The starting design is a 91-residue minibinder that lays its third and fourth helices against loops and strands of a DUF1194 domain-containing protein from Roseovarius.

Target sequence: MPRLRSLFASAGAGVLLCFAATSVDACRQALVLGLDVSLSVNRFDFALQRNGLADALTDEAVMQALLAGPEQPVTLAVFEWSGQFNQTLLVDWTVIDSPATLQEIALVLREAPQGLRSGRTGLGAAMVYARDLLRQRPDCAVWTVDISGDGVNNNGVDPSRVRALMQAEDIGVNALVIEQPLVTPEPGTPSLSTYFAANVIVGPQAFAEVIHDFESYGAAIRRKLLRELEPVVGQAPRKTPRRLAQLP

Starting binder: MKSLEEKMDIEEFKEAVSNAPEEALEKLVELYKEFIKNLPKLLEENTDEESRLEIFEDFSDEVQEILKEYGVEFSDELREVMYKIKEVILS

Backbone model:
């Protein structure tokens, strides 16, 4: 099926004109999920990440939260990232309108081929990629990034600079921080969770989950999704839908 | 088949870094010329995608180091050119 990047404002011109001054968002939340697949993530941990997310998206409670409020649905995108020039869109923007849609996304996550991966960690570039995806959805009231990572940025733009841009655009960024016990930080270097709190996490209700192995990923991403989807049920739409920051 | 010089247009790269001070621009242009000159041998010696990605990333790191040295922003125009260079190297 071709990817859709359309605004659902194509309903007849009469309907749009009747509510132009009171326009409501067609989408309550755009949620983009970024999976760290740098070469430090071995093939078993890669599978745990993909399968864990697929299982979480088809969990009964998560599905109920995603499908709540069908007049203003959630839309979802999923990408993988490694070096600053390596991002792969696994799931382009997909409106979550049925359990079958979530089953299809889960199948893609379990079975899509593994792309080319860098040994570099382009965390800032991944945040830019997520921001650019969200800017395709100005029709959504809430913009949320859920990014996972097991290392500090070492390739490309500093995450703190991108964090500031995302804050200015009211983008919420949550993280799943994977603190592996064999990583020994340099003296005077903050923990990975402290690094993410300072450079990545942004938004008034933003949060991080910290895990210490990829076996915990599925349970953690499930908890994160449930929290990220609160309190979208019954949330009032923005008075003015988001638009691209710059006009052509 | 097009040559690497034709696929990796020096003028497009120069335009993408045109915001740089003259000294930085000279270093970037010399870096790019040297990279294009050496690239055929590098690609002959490195036939797998992972090795070729490393060739591209090493070049990208050198570009970024010069930009950092002169306080020059890594522009969207340069990012688009770098994606094109990556595709040529991996093709």
């Amino acid at each position: 099926m071709p990817r859709l990047r359309s605004l659902f404002a194509s309903a007849g011109a009469g309907v749009l004109l009747c509510f132009a001054a009171t326009s409501v968002d067609a989408c309550r939340q755009a949620l983009v999920l970024g999976l760290d697949v740098s070469l430090s993530v071995n093939r078993f941990d890669f599978a745990l990440q993909r399968n864990g997310l697929a299982d979480a998206l088809t969990d009964e409670a998560v599905m109920q939260a995603l499908l709540a409020g069908p007049e203003q649905p959630v839309t979802l995108a999923v990408f993988e990232w490694s070096g600053q020039f390596n991002q792969t869109l696994l799931v382009d923007w997909t409106v979550i309108d049925s359990p079958a849609t979530l089953q299809e996304i889960a199948l893609v996550l379990r079975e899509a081929p593994q792309g080319l991966r860098s040994g570099r960690t382009g965390l800032g570039a991944a945040m830019v990629y997520a921001r650019d995806l969200l800017r395709q959805r100005p029709d959504c009231a809430v913009w949320t990034v859920d990014i996972s990572g097991d290392g500090v940025n070492n390739n490309g733009v500093d995450p703190s600079r991108v964090r500031a841009l995302m804050q200015a655009e009211d983008i919420g960024v949550n993280a799943l921080v994977i603190e592996q016990p064999l990583v020994t930080p340099e003296p005077g270097t903050p923990s990975l969770s402290t690094y993410f709190a300072a450079n990545v996490i942004v938004g008034p209700q933003a949060f991080a989950e910290v895990i210490h192995d990829f076996e915990s990923y599925g349970a953690a991403i499930r908890r994160k999704l449930l929290r990220e989807l609160e309190p979208v049920v019954g949330q009032a739409p923005r008075k003015t839908p988001r638009r691209l920051a710059q006009l052509p | 088949m097009k040559s690497l010089e034709e696929k990796m247009d020096i003028e497009e790269f120069k335009e993408a870094v045109s915001n740089a001070p003259e000294e930085a621009l000279e270093k970037l242009v010399e870096l790019y010329k040297e990279f294009i000159k050496n690239l055929p041998k590098l690609l002959e010696e490195n036939t797998d995608e992972e090795s070729r990605l490393e060739i591209f990333e090493d070049f990208s790191d050198e570009v970024q180091e010069i930009l950092k040295e002169y306080g020059v922003e890594f522009s969207d125009e340069l990012r688009e050119v770098m994606y094109k260079i990556k595709e040529v190297i991996l093709s």

All structures here are predicted, and all changes in binding are computed from them rather than measured.

The binder surrounds the target's Phe85 with Phe56, Phe74, Met82 and Tyr83. Along helix 3, its Glu54, Glu57, Asp58 and Asp61 form salt bridges to the target's Arg120, while its Leu53 and Leu90 rest against the target's Leu116. Every mutation is in the binder, and each variant is built on and compared with the baseline, the best design up to that point.

What happens when Leu53, in helix 3, changes to Gln? The mutation is predicted to be severely damaging. Leucine lies against the target's Asn86, Leu116 and Ser118, whereas the variant cannot be placed reliably on the target. A polar amide is probably a poor partner for the hydrophobic target Leu116.

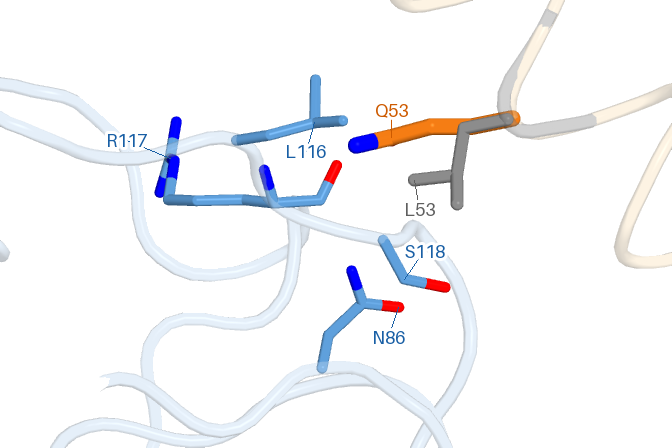
Leu53 to Gln, overlaid on the baseline pose, with the old side chain gray, the new one orange, and target Asn86, Leu116, Arg117 and Ser118 blue. Only one of the repeated predictions is pictured each time, with dashes for its possible hydrogen bonds; the text follows the consensus of the predictions, so the two can differ.

How does Leu53 to Asn fare? It comes out far behind in the prediction, again without a dependable pose. Asparagine is close to leucine in size and branching, so the two variants together suggest that this position needs nonpolar character.

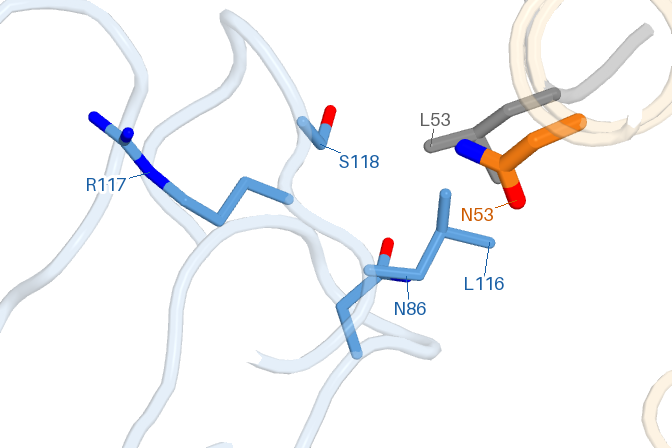
Leu53 to Asn beside target Asn86, Leu116, Arg117 and Ser118.

What does Tyr83 to Phe do in helix 4? It is predicted to impair binding. Tyrosine touches the target's Phe85 and hydrogen-bonds to its Gln87. Phenylalanine keeps the ring but lacks the hydroxyl, a plausible cause, though the variant's placement is too uncertain to confirm it.

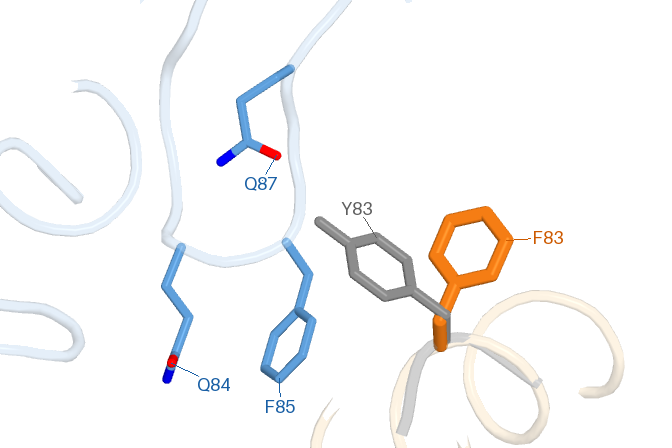
Tyr83 to Phe, overlaid on the baseline pose, with target Gln84, Phe85 and Gln87.

Where does Gln64 to Asp, in helix 3, rank? This variant comes out far ahead in the prediction and becomes the baseline. Both side chains hydrogen-bond to the target's Gln84, and the binder's Asp61 loses its bond to target Asn155, so the contacts alone do not explain the gain. A short, charged carboxylate may be the better hydrogen-bond acceptor here.

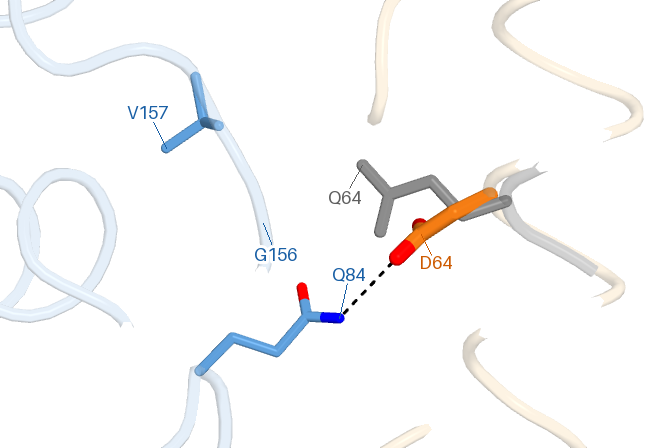
Gln64 to Asp with target Gln84, Gly156 and Val157.

What if Glu57 to Asp is combined with Met82 to Asp? Predicted binding is badly impaired. In helix 3, Glu57 reaches both Ser118 and Arg120 of the target; in helix 4, Met82 covers target Phe85. The variant has no trustworthy pose. Shortened reach, a charge beside an aromatic ring, or both could be responsible.

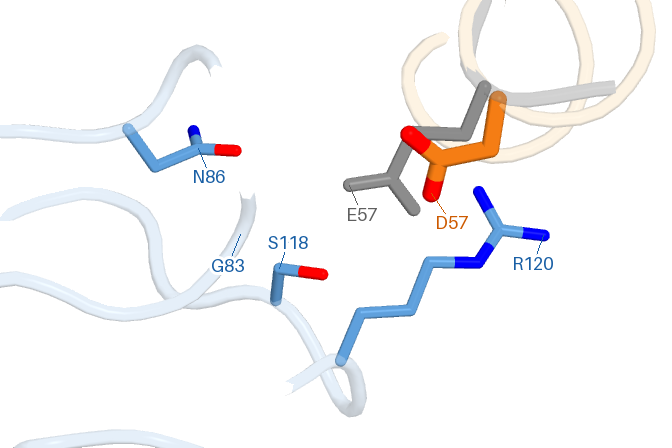
Glu57 to Asp, overlaid on the baseline pose, with target Gly83, Asn86, Ser118 and Arg120.

How does helix 3 take Asp61 to Gln? The mutation is predicted to be damaging. Aspartate forms a salt bridge with the target's Arg120, while neutral glutamine only grazes that residue and target Asn155. The negative charge seems to matter even with other acids nearby.

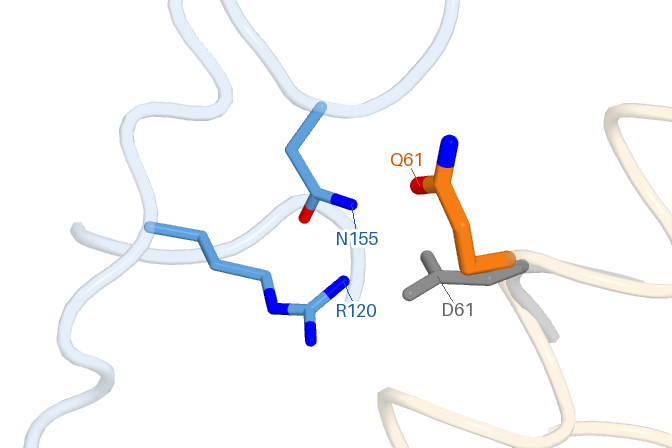
Asp61 to Gln with target Arg120 and Asn155.

What follows from Phe56 to Leu, also in helix 3? The variant comes out behind in the prediction. Leucine still meets the target's Phe85, but other contacts shift: binder Leu53 and Glu57 let go of target Ser118, Glu57 turns to target Gln84, Phe85 and Asn155, and binder Asp64 loses its bond to target Gln84. The larger ring may help seat the helix.

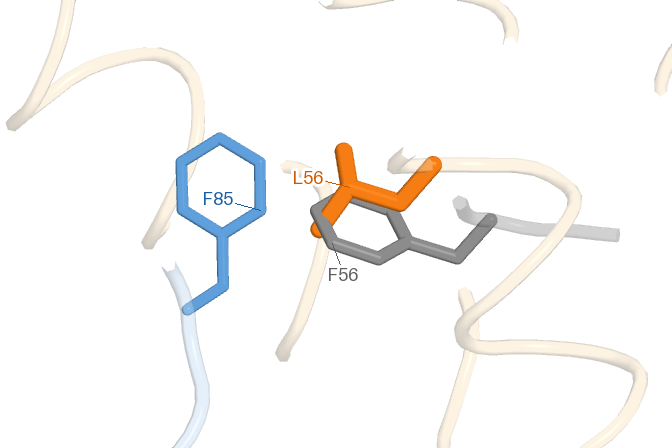
Phe56 to Leu beside target Phe85.

What is the effect of Phe74 to Met together with Lys86 to Glu? The pair is predicted to be tolerated, with no clear gain, and is not kept. Methionine preserves the binder loop's contact with target Phe85. In helix 4, Glu86 lies against that ring and trades lysine's bond to its backbone for one to target Asn86. Binder Glu54 and Asp58 lose their bridges to target Arg120, so gains and losses may cancel.

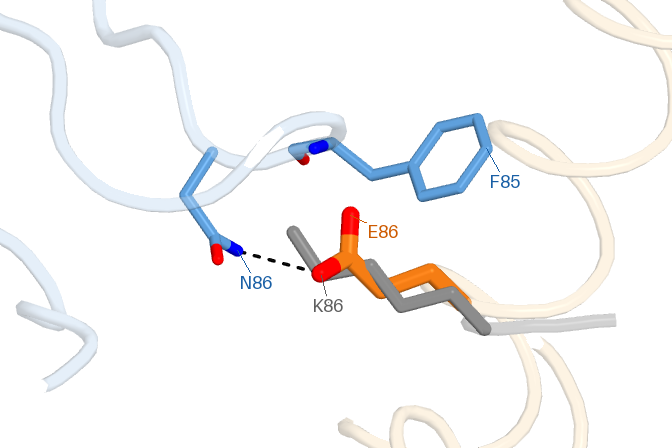
Lys86 to Glu with target Phe85 and Asn86.

How do Ser60 to Ile and Tyr83 to His perform together? They are predicted to impair binding. Isoleucine in helix 3 reaches target Phe85, which serine only brushes in the baseline, while histidine stays against that ring but loses the bond to target Gln87. Binder Arg79 also gains contact with target Phe85, and Asp61 with target Asn155. The lost bond or isoleucine's bulk may outweigh these additions.

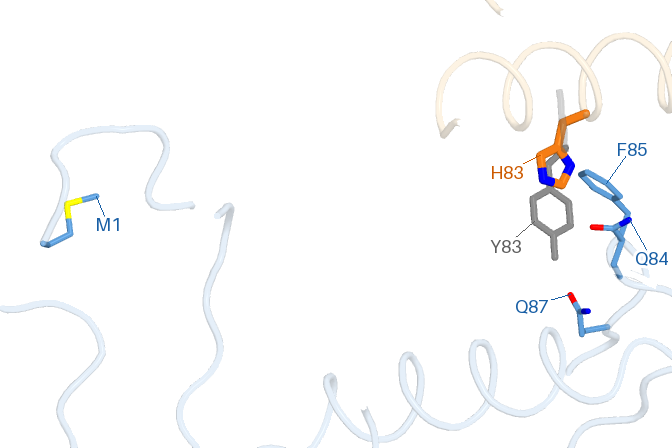
Tyr83 to His with target Gln84, Phe85 and Gln87.

What about Glu73 to Asp, in the loop between helices 3 and 4? It comes out about level in the prediction, and the baseline stands. Either acid forms a salt bridge with the target's Arg161, suggesting that the loop can accommodate a shorter side chain.

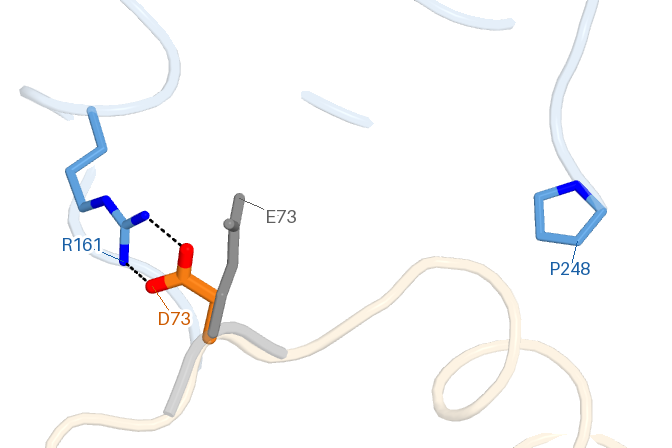
Glu73 to Asp with target Arg161 and Pro248.

Where does Phe56 to Ile land? It falls far behind in the prediction. Isoleucine touches target Phe85, but binder Phe74 no longer does; binder Glu57 loses its bridge to target Arg120, and Asp64 its bond to target Gln84. Binder Asp61 does regain target Asn155. As with leucine, an aliphatic replacement appears to unsettle the surrounding interface, and isoleucine's branching near the backbone may add strain.

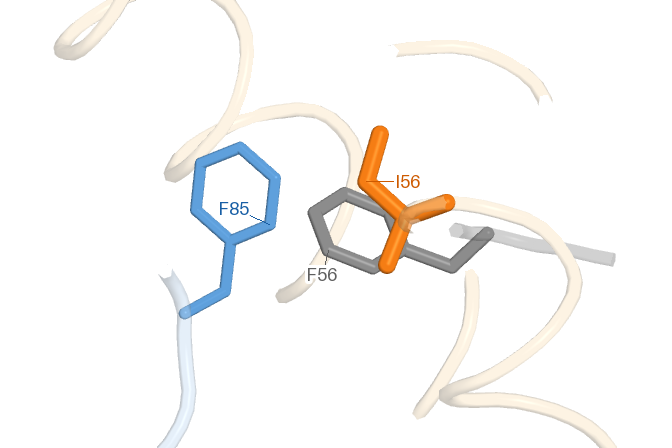
Phe56 to Ile beside target Phe85.

What comes of pairing Glu65 to Asp with Phe74 to Gln? The combination is predicted to be advantageous, and both mutations join the baseline. Position 65, in helix 3, has no lasting target contact with either acid. Gln74 exchanges contact with target Phe85 for a hydrogen bond to target Gln84. Meanwhile, binder Arg79 settles against target Val128, and Glu54 loses its bridge to target Arg120. The new bond is a plausible contributor, but neither mutation is tested alone.

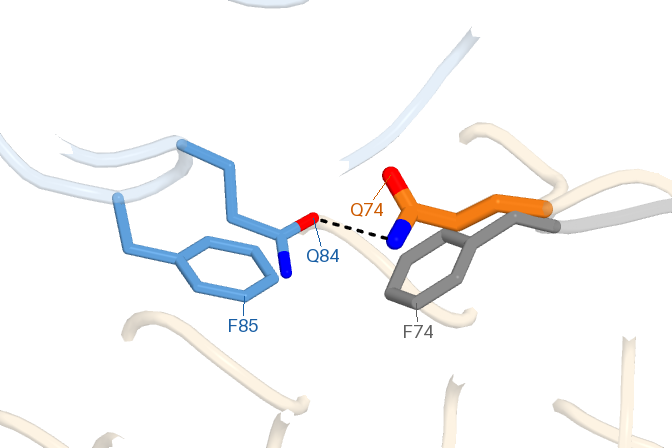
Phe74 to Gln with target Gln84 and Phe85.

How does Leu78 to Tyr, in helix 4, compare? It is predicted to improve binding and is carried forward. Leucine makes no consistent target contact, whereas the longer, aromatic tyrosine reaches the target's Phe85 and probably encloses it more fully. Binder Glu54 and Asp61 also recover their links to target Arg120 and Asn155, respectively, although binder Arg79 loses a salt bridge to target Asp132.

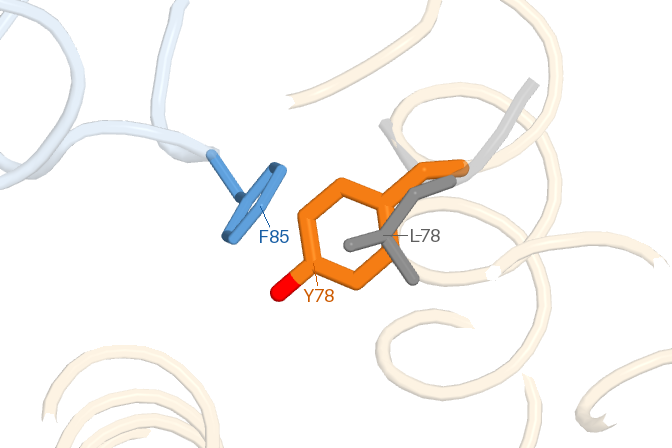
Leu78 to Tyr beside target Phe85.

What do Glu50 to Lys and Ser60 to Glu do in helix 3? Together they are predicted to be highly damaging. Position 50 only skims target Leu116 either way. Ser60 now lies against target Phe85; glutamate keeps that contact and adds bonds to target Gln84, Asn155 and Arg120. However, binder Glu54 and Asp58 lose that arginine, and Asp61 loses the asparagine. Glu60 may be competing with its neighbours, though the charge reversal at position 50 could also contribute.

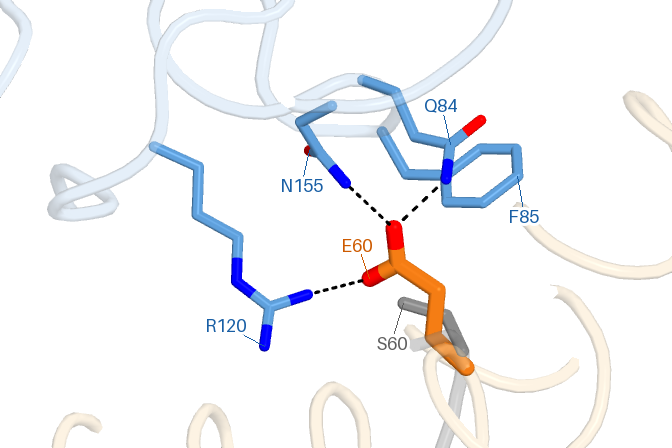
Ser60 to Glu with target Gln84, Phe85, Arg120 and Asn155.

What happens with Asp64 to Asn plus Met82 to Gly? This variant comes out behind in the prediction. Asparagine loses the hydrogen bond to target Gln84, and glycine hardly reaches target Phe85, which also loses contact with binder Ser60, Arg79 and Lys86. Either mutation could explain the decline, and glycine may additionally loosen helix 4.

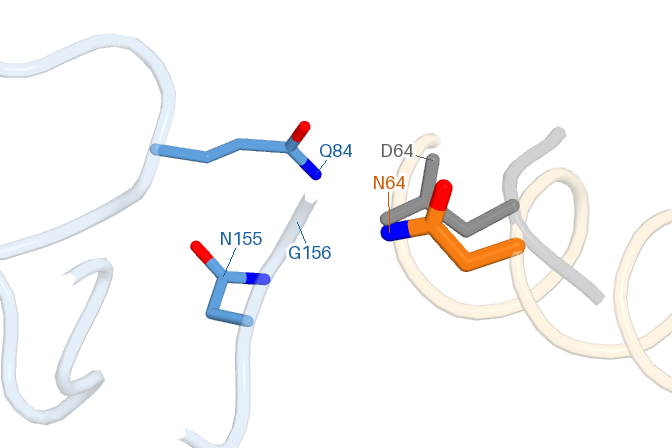
Asp64 to Asn with target Gln84, Asn155 and Gly156.

How does Asp76 to Glu fare in helix 4? Predicted binding is essentially unchanged, so Asp76 stays. Aspartate has only a glancing contact with the target's Arg131 and glutamate finds no regular partner, consistent with a peripheral position.

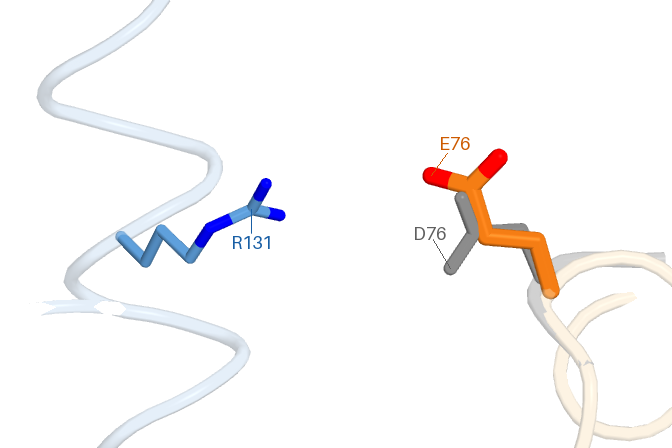
Asp76 to Glu with target Arg131.

What is the result of Glu50 to Asp? The mutation is predicted to be tolerated but neutral, and it is not adopted. Both acids sit at the fringe of target Leu116, so shortening the side chain probably gives up little.

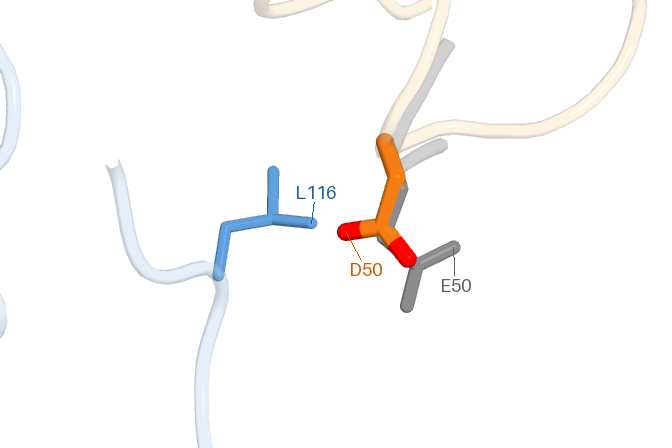
Glu50 to Asp with target Leu116.

Where does Tyr83 to Lys rank? It comes out far behind in the prediction. Lysine retains both the contact with target Phe85 and the bond to target Gln87, so its own contacts do not explain the drop. Elsewhere, binder Lys86 leaves the target's Phe85 ring and Asp61 loses target Asn155. Taken with the Phe and His variants, this suggests that tyrosine's combination of a rigid ring and a hydroxyl matters.

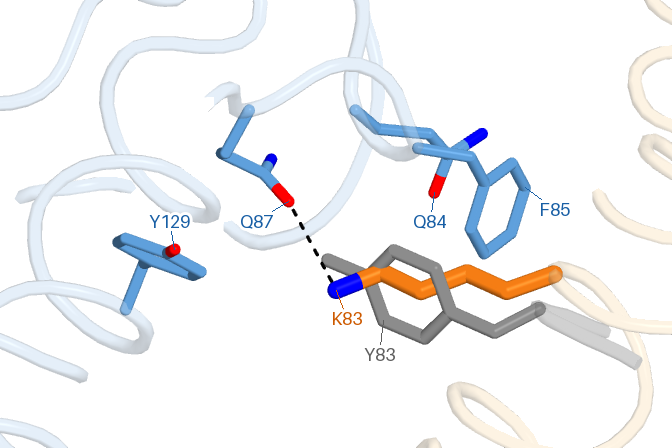
Tyr83 to Lys with target Gln84, Phe85, Gln87 and Tyr129.

The best design overall carries Gln64 to Asp, Glu65 to Asp, Phe74 to Gln and Leu78 to Tyr. It comes out far ahead of the start in the prediction, with a confidently modelled interface.

Final binder: MKSLEEKMDIEEFKEAVSNAPEEALEKLVELYKEFIKNLPKLLEENTDEESRLEIFEDFSDEVDDILKEYGVEQSDEYREVMYKIKEVILS

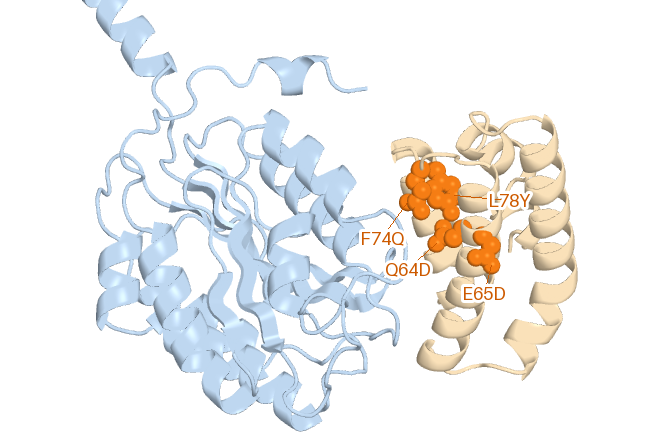
The final complex, with the target pale blue, the binder pale orange and side chains that differ from the start as orange spheres.

Against this target, the predictions favor a binder that encloses the target's Phe85 with aromatic and hydrophobic side chains: Phe56, Tyr78, Met82 and Tyr83, the last also bonding to target Gln87. They favor a nonpolar Leu53 against target Leu116, and an acidic face on helix 3, including Glu57 and Asp61, toward target Arg120. The target's Gln84 is best served by Asp64, with possible help from the binder's Gln74. Binder positions 50, 73 and 76 accept either acid.

The predictions disfavor polar amides at binder position 53, branched aliphatic residues at 56, loss of the charge at 61 and replacement of Tyr83. Larger residues at 60, a shorter acid at 57 and removal of Met82 also look risky, although that evidence comes only from paired mutations. A new contact is best judged alongside what happens to its neighbours, since a side chain can gain partners while predicted binding declines.